The starting design is a 67-residue minibinder that lays its third strand along a strand of its target, a thioesterase domain-containing protein from Actinomycetota, and covers a neighboring target helix.

Target sequence: MTDTHGPDRTTDPTAPAPAATGGPDAPRHAYEAMGLRTAGTLIERMGIELDEVGADRVTARMPVAGNTQPAGLLHGGASVVLAETLGSIAAQLHGGPGRAAVGIEVNATHHRGVRDGWVHGEAVAVHRGRTTASYEIVVSDDEGRRVCTARLTCMILSLD

Starting binder: DKLAKKAHKEVKEFYKEATKIVKENPDDPDLKVKAVVKVTEGDETVTIKLTLDANGDLSMKFNYSRN

Backbone model:
């Protein structure tokens, strides 16, 4: 049952529900609730699991396993894919129906290697304009240590 | 598959109804319309915390469980 009247509706915060974010179908449900299919995509191959999604902020996690470079550390490019994914989702929500967000620039600085566990990405809006949106993405390890700092710029294009 | 279709339908319905409320209250720049949608199929449940703000910005937080 949903309650859409007034701003006084308080839902119990489920902070924490870490078991729910790790379920085998959790990544698919989040993307599909937004109308996005992930089968056969890089998102599926890399195991990116969304948590919070909005035009100002998107969070997700990605496993290190399966995303390593030959020395056994998280591939720096995998962090960039995570950053691009989070920023693009946020920019698409900023653009709204009838518009598409297209990434035009991404940069990244890698600070720390990670051998196992998960990395956690947080994209936060730096600028939300009519024709451009920019996001800063921080990727952290399971202990909250900074792994990567990135910025993504998207153009917001009309689909007509 | 069935769970995801139910969730997507609920998000679309929330967005439609919440947008009406925001448009009907143009003088409240701090307005937030919130809902919790809980969708179950078999032993799986997806809970989505939805917010639409006065600017028309939708945000979602996902929680998944299995019993």
């Amino acid at each position: 049952m949903t309650d859409t009247h007034g701003p006084d509706r308080t839902t119990d915060p489920t902070a924490p529900a870490p078991a729910a974010t790790g379920g085998p179908d959790a990544p698919r449900h989040a993307y599909e609730a937004m109308g996005l299919r992930t089968a056969g995509t890089l998102i599926e191959r890399m195991g990116i699991e969304l948590d919070e999604v909005g035009a100002d902020r998107v969070t997700a996690r990605m496993p290190v396993a399966g995303n390593t470079q030959p020395a056994g550390l998280l591939h720096g490019g995998a962090s960039v894919v995570l950053a691009e994914t989070l920023g693009s989702i946020a920019a698409q929500l900023h653009g709204g129906p009838g518009r598409a967000a297209v990434g035009i620039e991404v940069n990244a600085t890698h600070h720390r290697g990670v051998r196992d566990g998960w990395v956690h990405g947080e994209a936060v809006a730096v600028h939300r304009g009519r024709t451009t949106a920019s996001y800063e993405i921080v990727v952290s390890d399971d202990e909250g240590r900074r792994v990567c700092t990135a910025r993504l710029t998207c153009m917001i294009l009309s689909l007509d | 598959d069935k769970l995801a279709k139910k969730a997507h339908k609920e998000v679309k319905e929330f967005y439609k109804e919440a947008t009406k409320i925001v448009k009907e209250n143009p003088d409240d720049p701090d307005l937030k319309v919130k809902a919790v949608v809980k969708v179950t199929e078999g032993d799986e449940t997806v809970t989505i915390k939805l917010t639409l703000d006065a600017n028309g910005d939708l945000s979602m937080k996902f929680n998944y469980s299995r019993n």

The structures here are modeled and every effect on binding is a prediction, with nothing measured.

Binder residues Met60 and Phe62 pair through backbone hydrogen bonds with target Val53 and Asp51, while their side chains cover target Ala30, Ala33, Met34 and Val53. The binder's Lys61 and Asp57 form salt bridges with target Asp51 and Arg128, and its N-terminal end lies beside target His29 and Glu32. Below, residues belong to the binder unless marked as the target's.

Ala4Gly removes a loop methyl group that rests on target Glu32. The change is expected to improve binding greatly. Gly4 only grazes the target helix, and the binder resettles: Ala7 meets target Ala33, which Phe62 leaves, and His8 hydrogen-bonds to the backbone of target Ala33 and Gly35. Losing the methyl probably lets the binder's first helix seat more closely. This variant becomes the parent sequence.

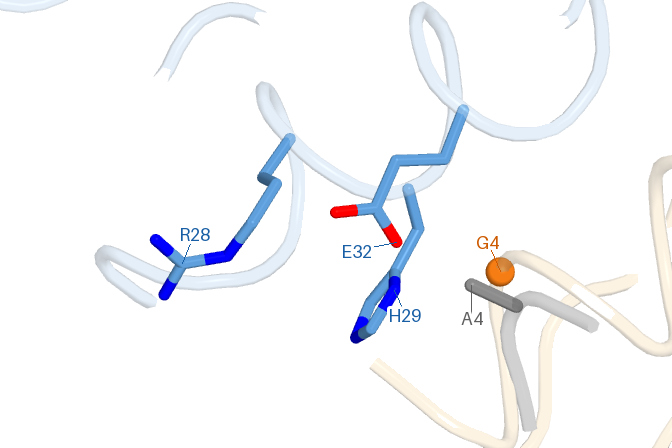
Ala4Gly, with the old side chain in gray, the new residue in orange, and target Arg28, His29 and Glu32 in blue. These views use one predicted model apiece and draw its polar contacts as dashes; only those that persist from model to model count as bonds in the text.

Lys34Arg alters a first-strand residue that brushes target Asp8 and Thr10. In the model, the variant looks like neither a better nor a worse binder than the parent sequence. Arg34 keeps the charge and finds no lasting partner, suggesting a peripheral position. Lysine stays.

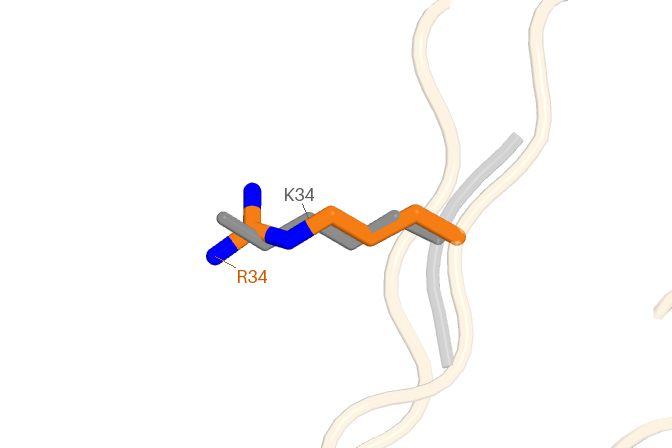
Lys34Arg, with the old binder laid onto the new pose and no target residue near enough to draw.

Ala7Leu enlarges the helix residue lying against target Ala33. Predicted binding goes down. Leu7 reaches target His29 as well, but the binder moves and His8 loses its hydrogen bonds to the target backbone. A purely hydrophobic contact here apparently does not repay the rearrangement, and the change is dropped.

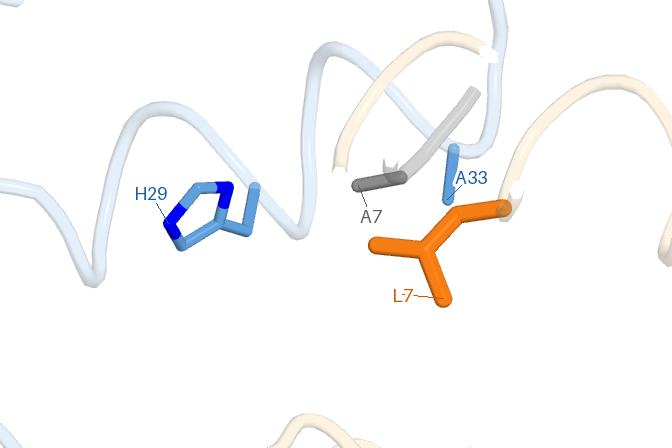
Ala7Leu beside target His29 and Ala33.

Met60Thr puts a short, branched, polar residue in the third strand, where methionine lies over target Met34 and Val53. Our calculations indicate that it strongly disfavors complex formation. The model cannot place this binder reliably, so its contacts are unknown. Methionine's long nonpolar chain may be an anchor, and it is kept.

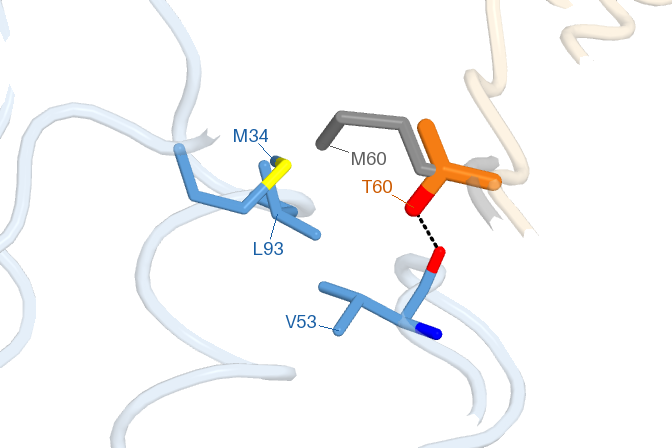
Met60Thr with target Met34, Val53 and Leu93.

Phe62Tyr adds a hydroxyl to the ring that sits on target Ala30 and Val53. The predicted call is reduced binding. Tyr62 keeps the strand pairing and the contact with target Ala30, but in the shifted complex it leaves target Val53. The hydroxyl probably fits poorly on this nonpolar patch, and the parent sequence stands.

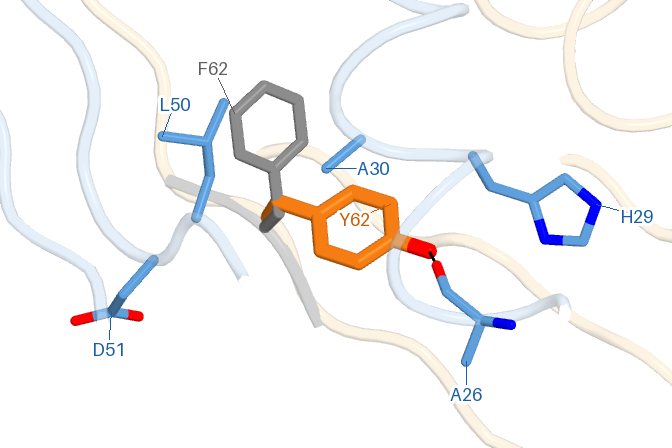
Phe62Tyr with target Ala26, His29, Ala30, Leu50 and Asp51, the old binder laid onto the new pose.

Leu58Asn makes a third-strand residue polar where it skims target Val53, Gly54, Ala55 and Leu93. The variant is predicted to leave the binder less able to bind. Asn58 has the same faint contacts, but the binder shifts and His8 loses its hydrogen bonds to the target. Local contacts do not explain the result, though asparagine's lower preference for strands may contribute. Leucine is retained.

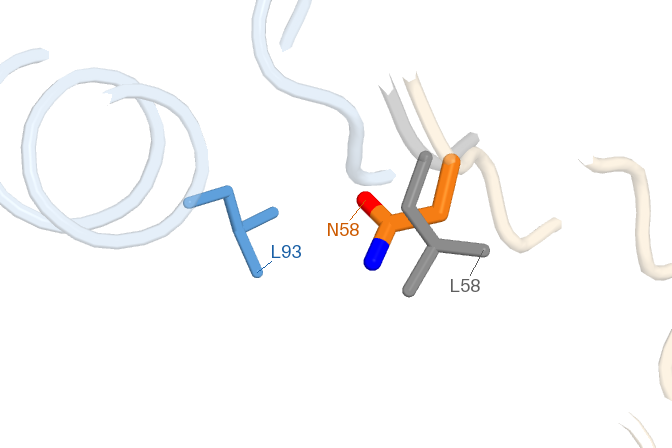
Leu58Asn near target Leu93.

Phe62Val swaps the ring on target Ala30 and Val53 for a small branched group. It is expected to weaken binding. Val62 holds only target Ala30 and loses the backbone bond to target Asp51. Met60 also slips off target Val53, although His8 gains target Met34. Valine seems too short to keep the strand seated and is not adopted.

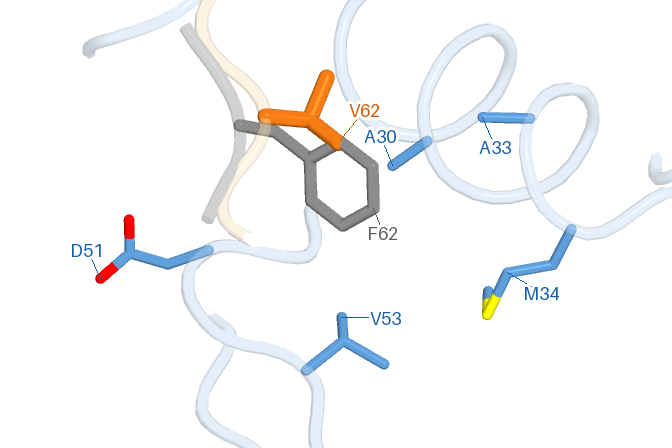
Phe62Val among target Ala30, Ala33, Met34, Asp51 and Val53.

Met60His brings an imidazole to the site over target Met34 and Val53. The modeled variant looks like a much worse binder than the parent sequence. His60 keeps target Met34 and the strand pairing, but trades packing against target Val53 for another hydrogen bond to its backbone. Phe62 gains target Met34, while His8 loses its hydrogen bonds. A polar ring is probably a poor substitute for nonpolar cover, so Met60 remains.

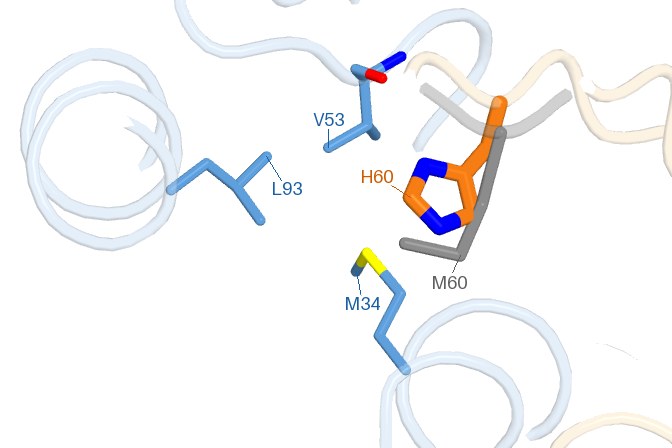
Met60His with target Met34, Val53 and Leu93.

His8Arg replaces the helix residue that both touches target Ala33 and Gly35 and hydrogen-bonds to their backbone. Computed binding stays put. Arg8 keeps the packing without the bonds, and a shift brings Asp1 against target Glu32. Those bonds therefore seem dispensable, which cautions against blaming earlier setbacks on their loss alone. His8 stays.

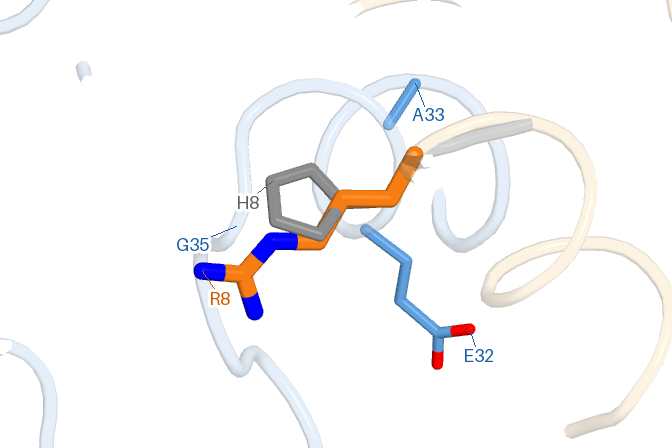
His8Arg with target Glu32, Ala33 and Gly35, the old binder laid onto the new pose.

Val33Gln changes a first-strand residue with no persistent target contact. Our calculations indicate that it is neutral toward complex formation. Glutamine finds no partner either, presumably because it lies outside the interface, and is not carried forward.

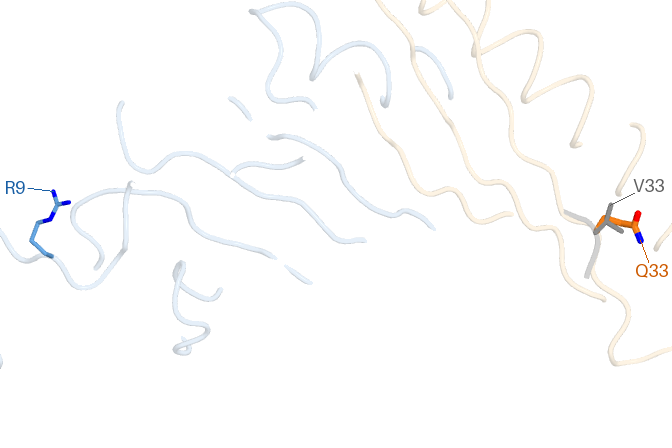
Val33Gln near target Arg9.

Val36Asp adds a charge on the same strand, at a residue whose backbone hydrogen-bonds to target Thr10. The predicted call is essentially no effect on binding. Asp36 has no stable contact, so this link to the target's N-terminal stretch probably contributes little. The parent sequence is unchanged.

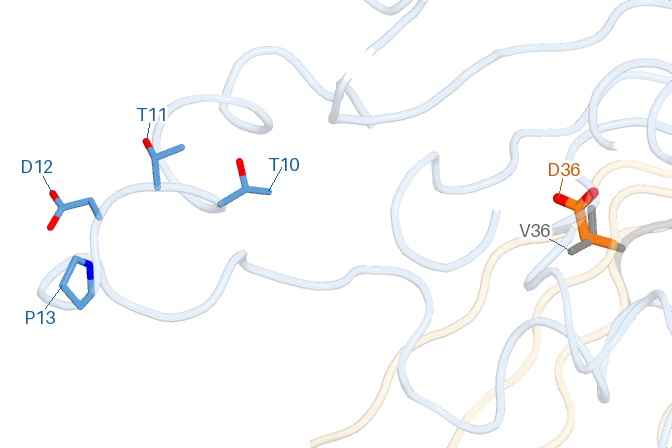
Val36Asp with target Thr10, Thr11, Asp12 and Pro13.

Phe62Met substitutes a flexible chain for the ring covering target Ala30 and Val53. The variant is predicted to leave the binder far less able to bind. No dependable bound arrangement emerges. Together with tyrosine and valine, this suggests that the site needs phenylalanine's shape as well as its hydrophobicity. Phe62 is kept.

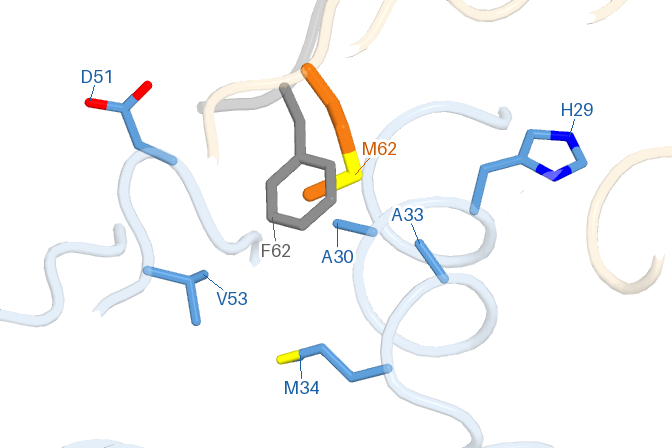
Phe62Met among target His29, Ala30, Ala33, Met34, Asp51 and Val53.

Met60Val shortens the side chain spanning target Met34 and Val53 while keeping it nonpolar. It is expected to weaken binding. Val60 retains the strand pairing and target Met34, but neither it nor Phe62 now packs against target Val53, and Phe62 moves toward target Ala33 and Met34. Reach appears to matter alongside hydrophobicity, and the change is set aside.

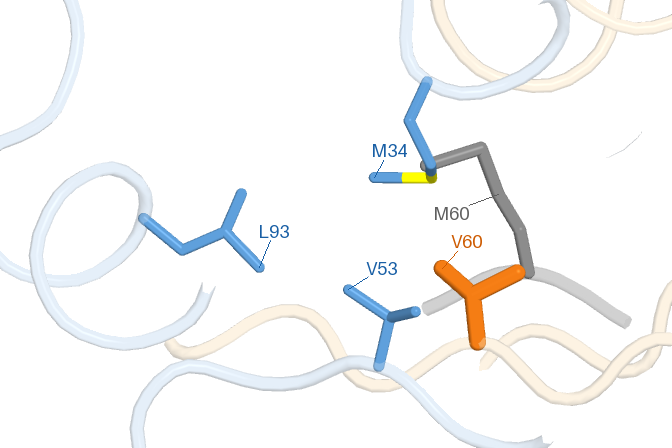
Met60Val with target Met34, Val53 and Leu93.

Lys61His alters the third-strand residue that forms a salt bridge with target Asp51 and leans on target Glu52. In the model, the variant looks like a worse binder than the parent sequence. The binder shifts, and His61 offers only a hydrogen bond to target Asp51. A mostly neutral ring likely suits this acidic pair less well than lysine, which stays.

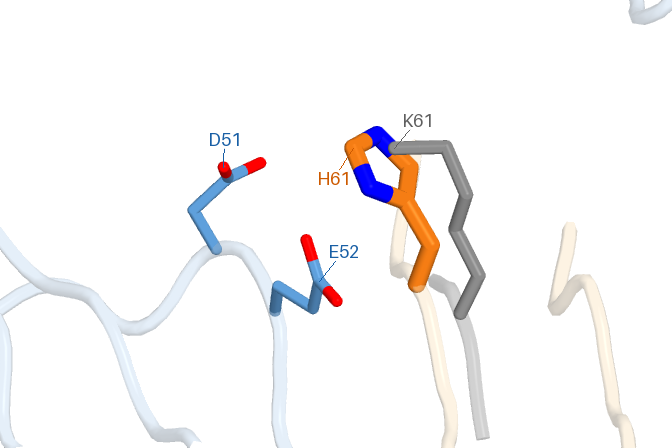
Lys61His beside target Asp51 and Glu52.

Asp1Ser removes a negative charge from the first residue, which lightly touches target His29 and Glu32. Predicted binding goes up. Ser1 hydrogen-bonds to both, adding a bond from its backbone to target Glu32, and the accompanying shift takes Glu44 away from target Asp25. New bonds and less repulsion are both plausible causes. Ser1 joins Gly4 in the parent sequence.

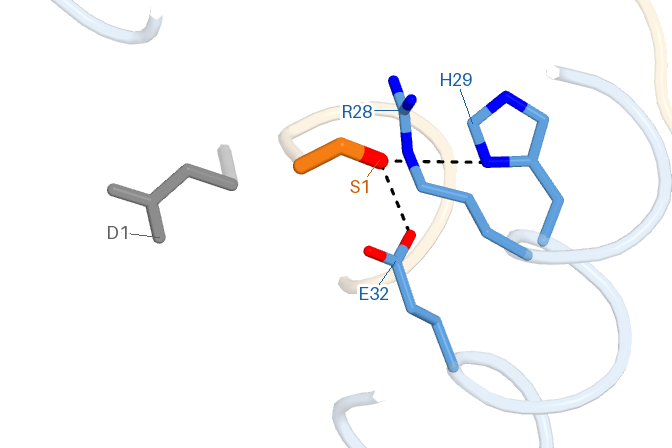
Asp1Ser with target Arg28, His29 and Glu32.

Gly4Ala returns a methyl to the loop where glycine grazes target His29, Glu32 and Ala33, now with Ser1 nearby. Our calculations indicate that it strongly disfavors complex formation. Ala4 presses on target Glu32, Ser1 loses its bonds to that residue, and Val46 leaves target His29. The methyl again seems to act as a wedge, so glycine remains.

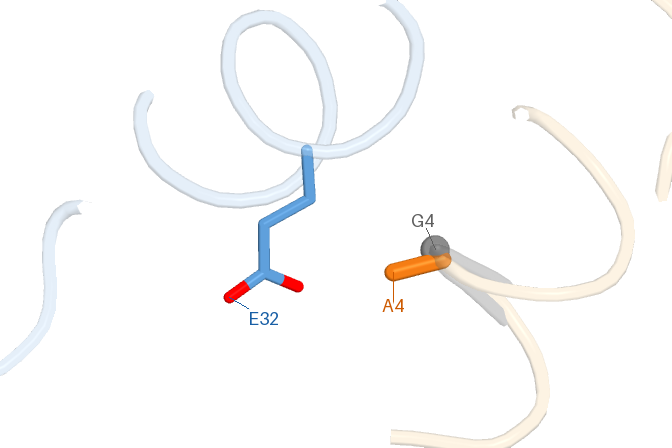
Gly4Ala beside target Glu32, the old binder laid onto the new pose.

Met60Asn places a small amide where methionine covers target Met34 and Val53. The predicted call is sharply reduced binding. As with threonine, the binder finds no convincing placement, consistent with a need for a long nonpolar side chain. The change is discarded.

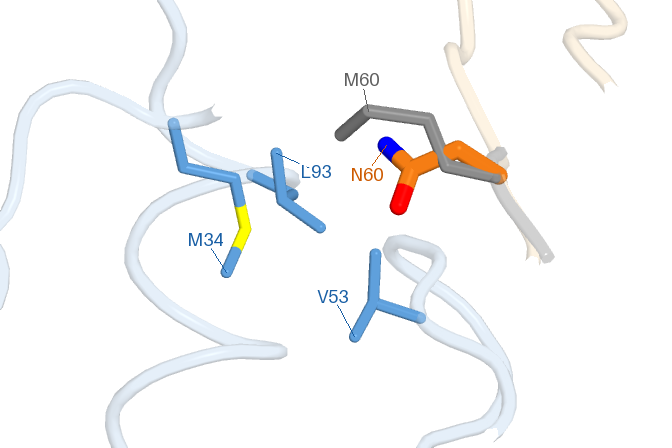
Met60Asn with target Met34, Val53 and Leu93, the variant laid onto the earlier design's pose.

Ala7Glu puts a long acidic side chain at the helix position touching target Ala33. The variant is predicted to leave the binder better able to bind. Glu7 lies against target His29 and hydrogen-bonds to it, despite the like charge of target Glu32 nearby. As the binder moves, Val11 meets target Ala33, Val39 meets target His29, and Glu41 forms a salt bridge with target Arg28. Ser1 gives up its bonds to target Glu32, and Tyr64 leaves target His29. Unlike leucine, glutamate offers the histidine a polar partner, which may stabilize the new seating. Glu7 enters the parent sequence.

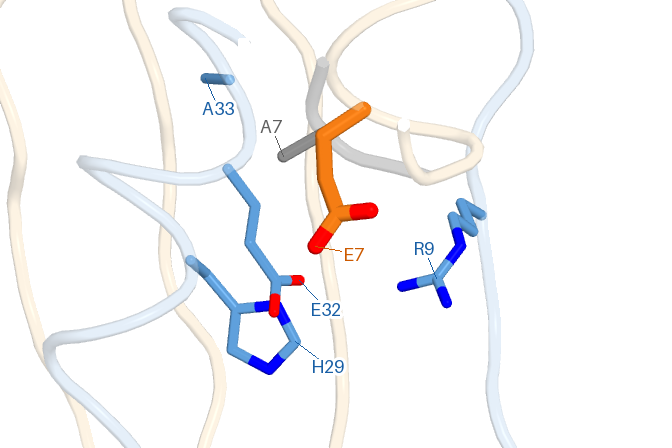
Ala7Glu with target Arg9, His29, Glu32 and Ala33, the old binder laid onto the new pose.

Val46Ile extends a second-strand residue that rests on target His29. It is expected to leave binding about as is. Ile46 also reaches target Ala30 as the binder shifts, but the added contact apparently brings no net benefit. Valine stays.

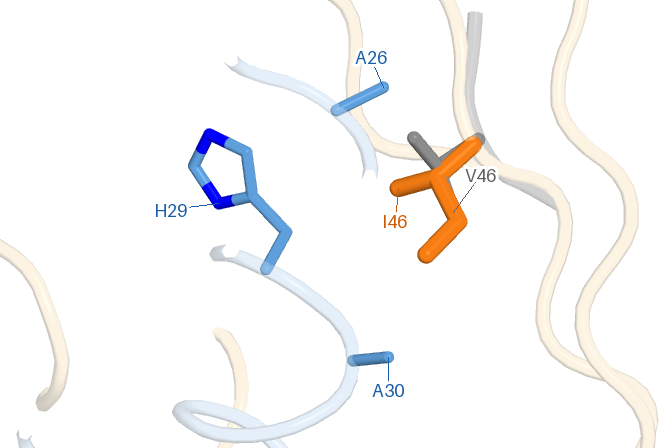
Val46Ile with target Ala26, His29 and Ala30.

The best design overall carries Asp1Ser, Ala4Gly and Ala7Glu. It is predicted to bind far better than the start, and its interface is modeled with confidence.

Final binder: SKLGKKEHKEVKEFYKEATKIVKENPDDPDLKVKAVVKVTEGDETVTIKLTLDANGDLSMKFNYSRN

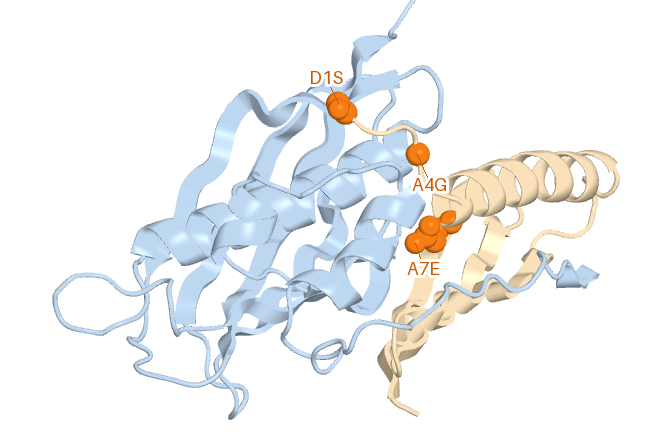
The whole final complex, with the target in pale blue, the binder in pale orange and the side chains that differ from the start as orange spheres.

For this target, the predictions favor a binder strand paired with the backbone of target Asp51 and Val53. That strand does best with methionine's nonpolar reach at position 60, a positive lysine at 61 and an unsubstituted phenyl ring at 62, and it prefers leucine to asparagine at 58. Against the target helix, the models favor glycine at 4, a small neutral hydrogen-bonding residue at 1 and a polar partner for target His29 at 7, although serine's benefit is tested only before Glu7 arrives. They argue against shorter or polar residues at 60, replacing the ring or adding a hydroxyl at 62, losing the charge at 61, leucine at 7 and even a methyl at 4. The changes tried at 8, 33, 34, 36 and 46 make little predicted difference.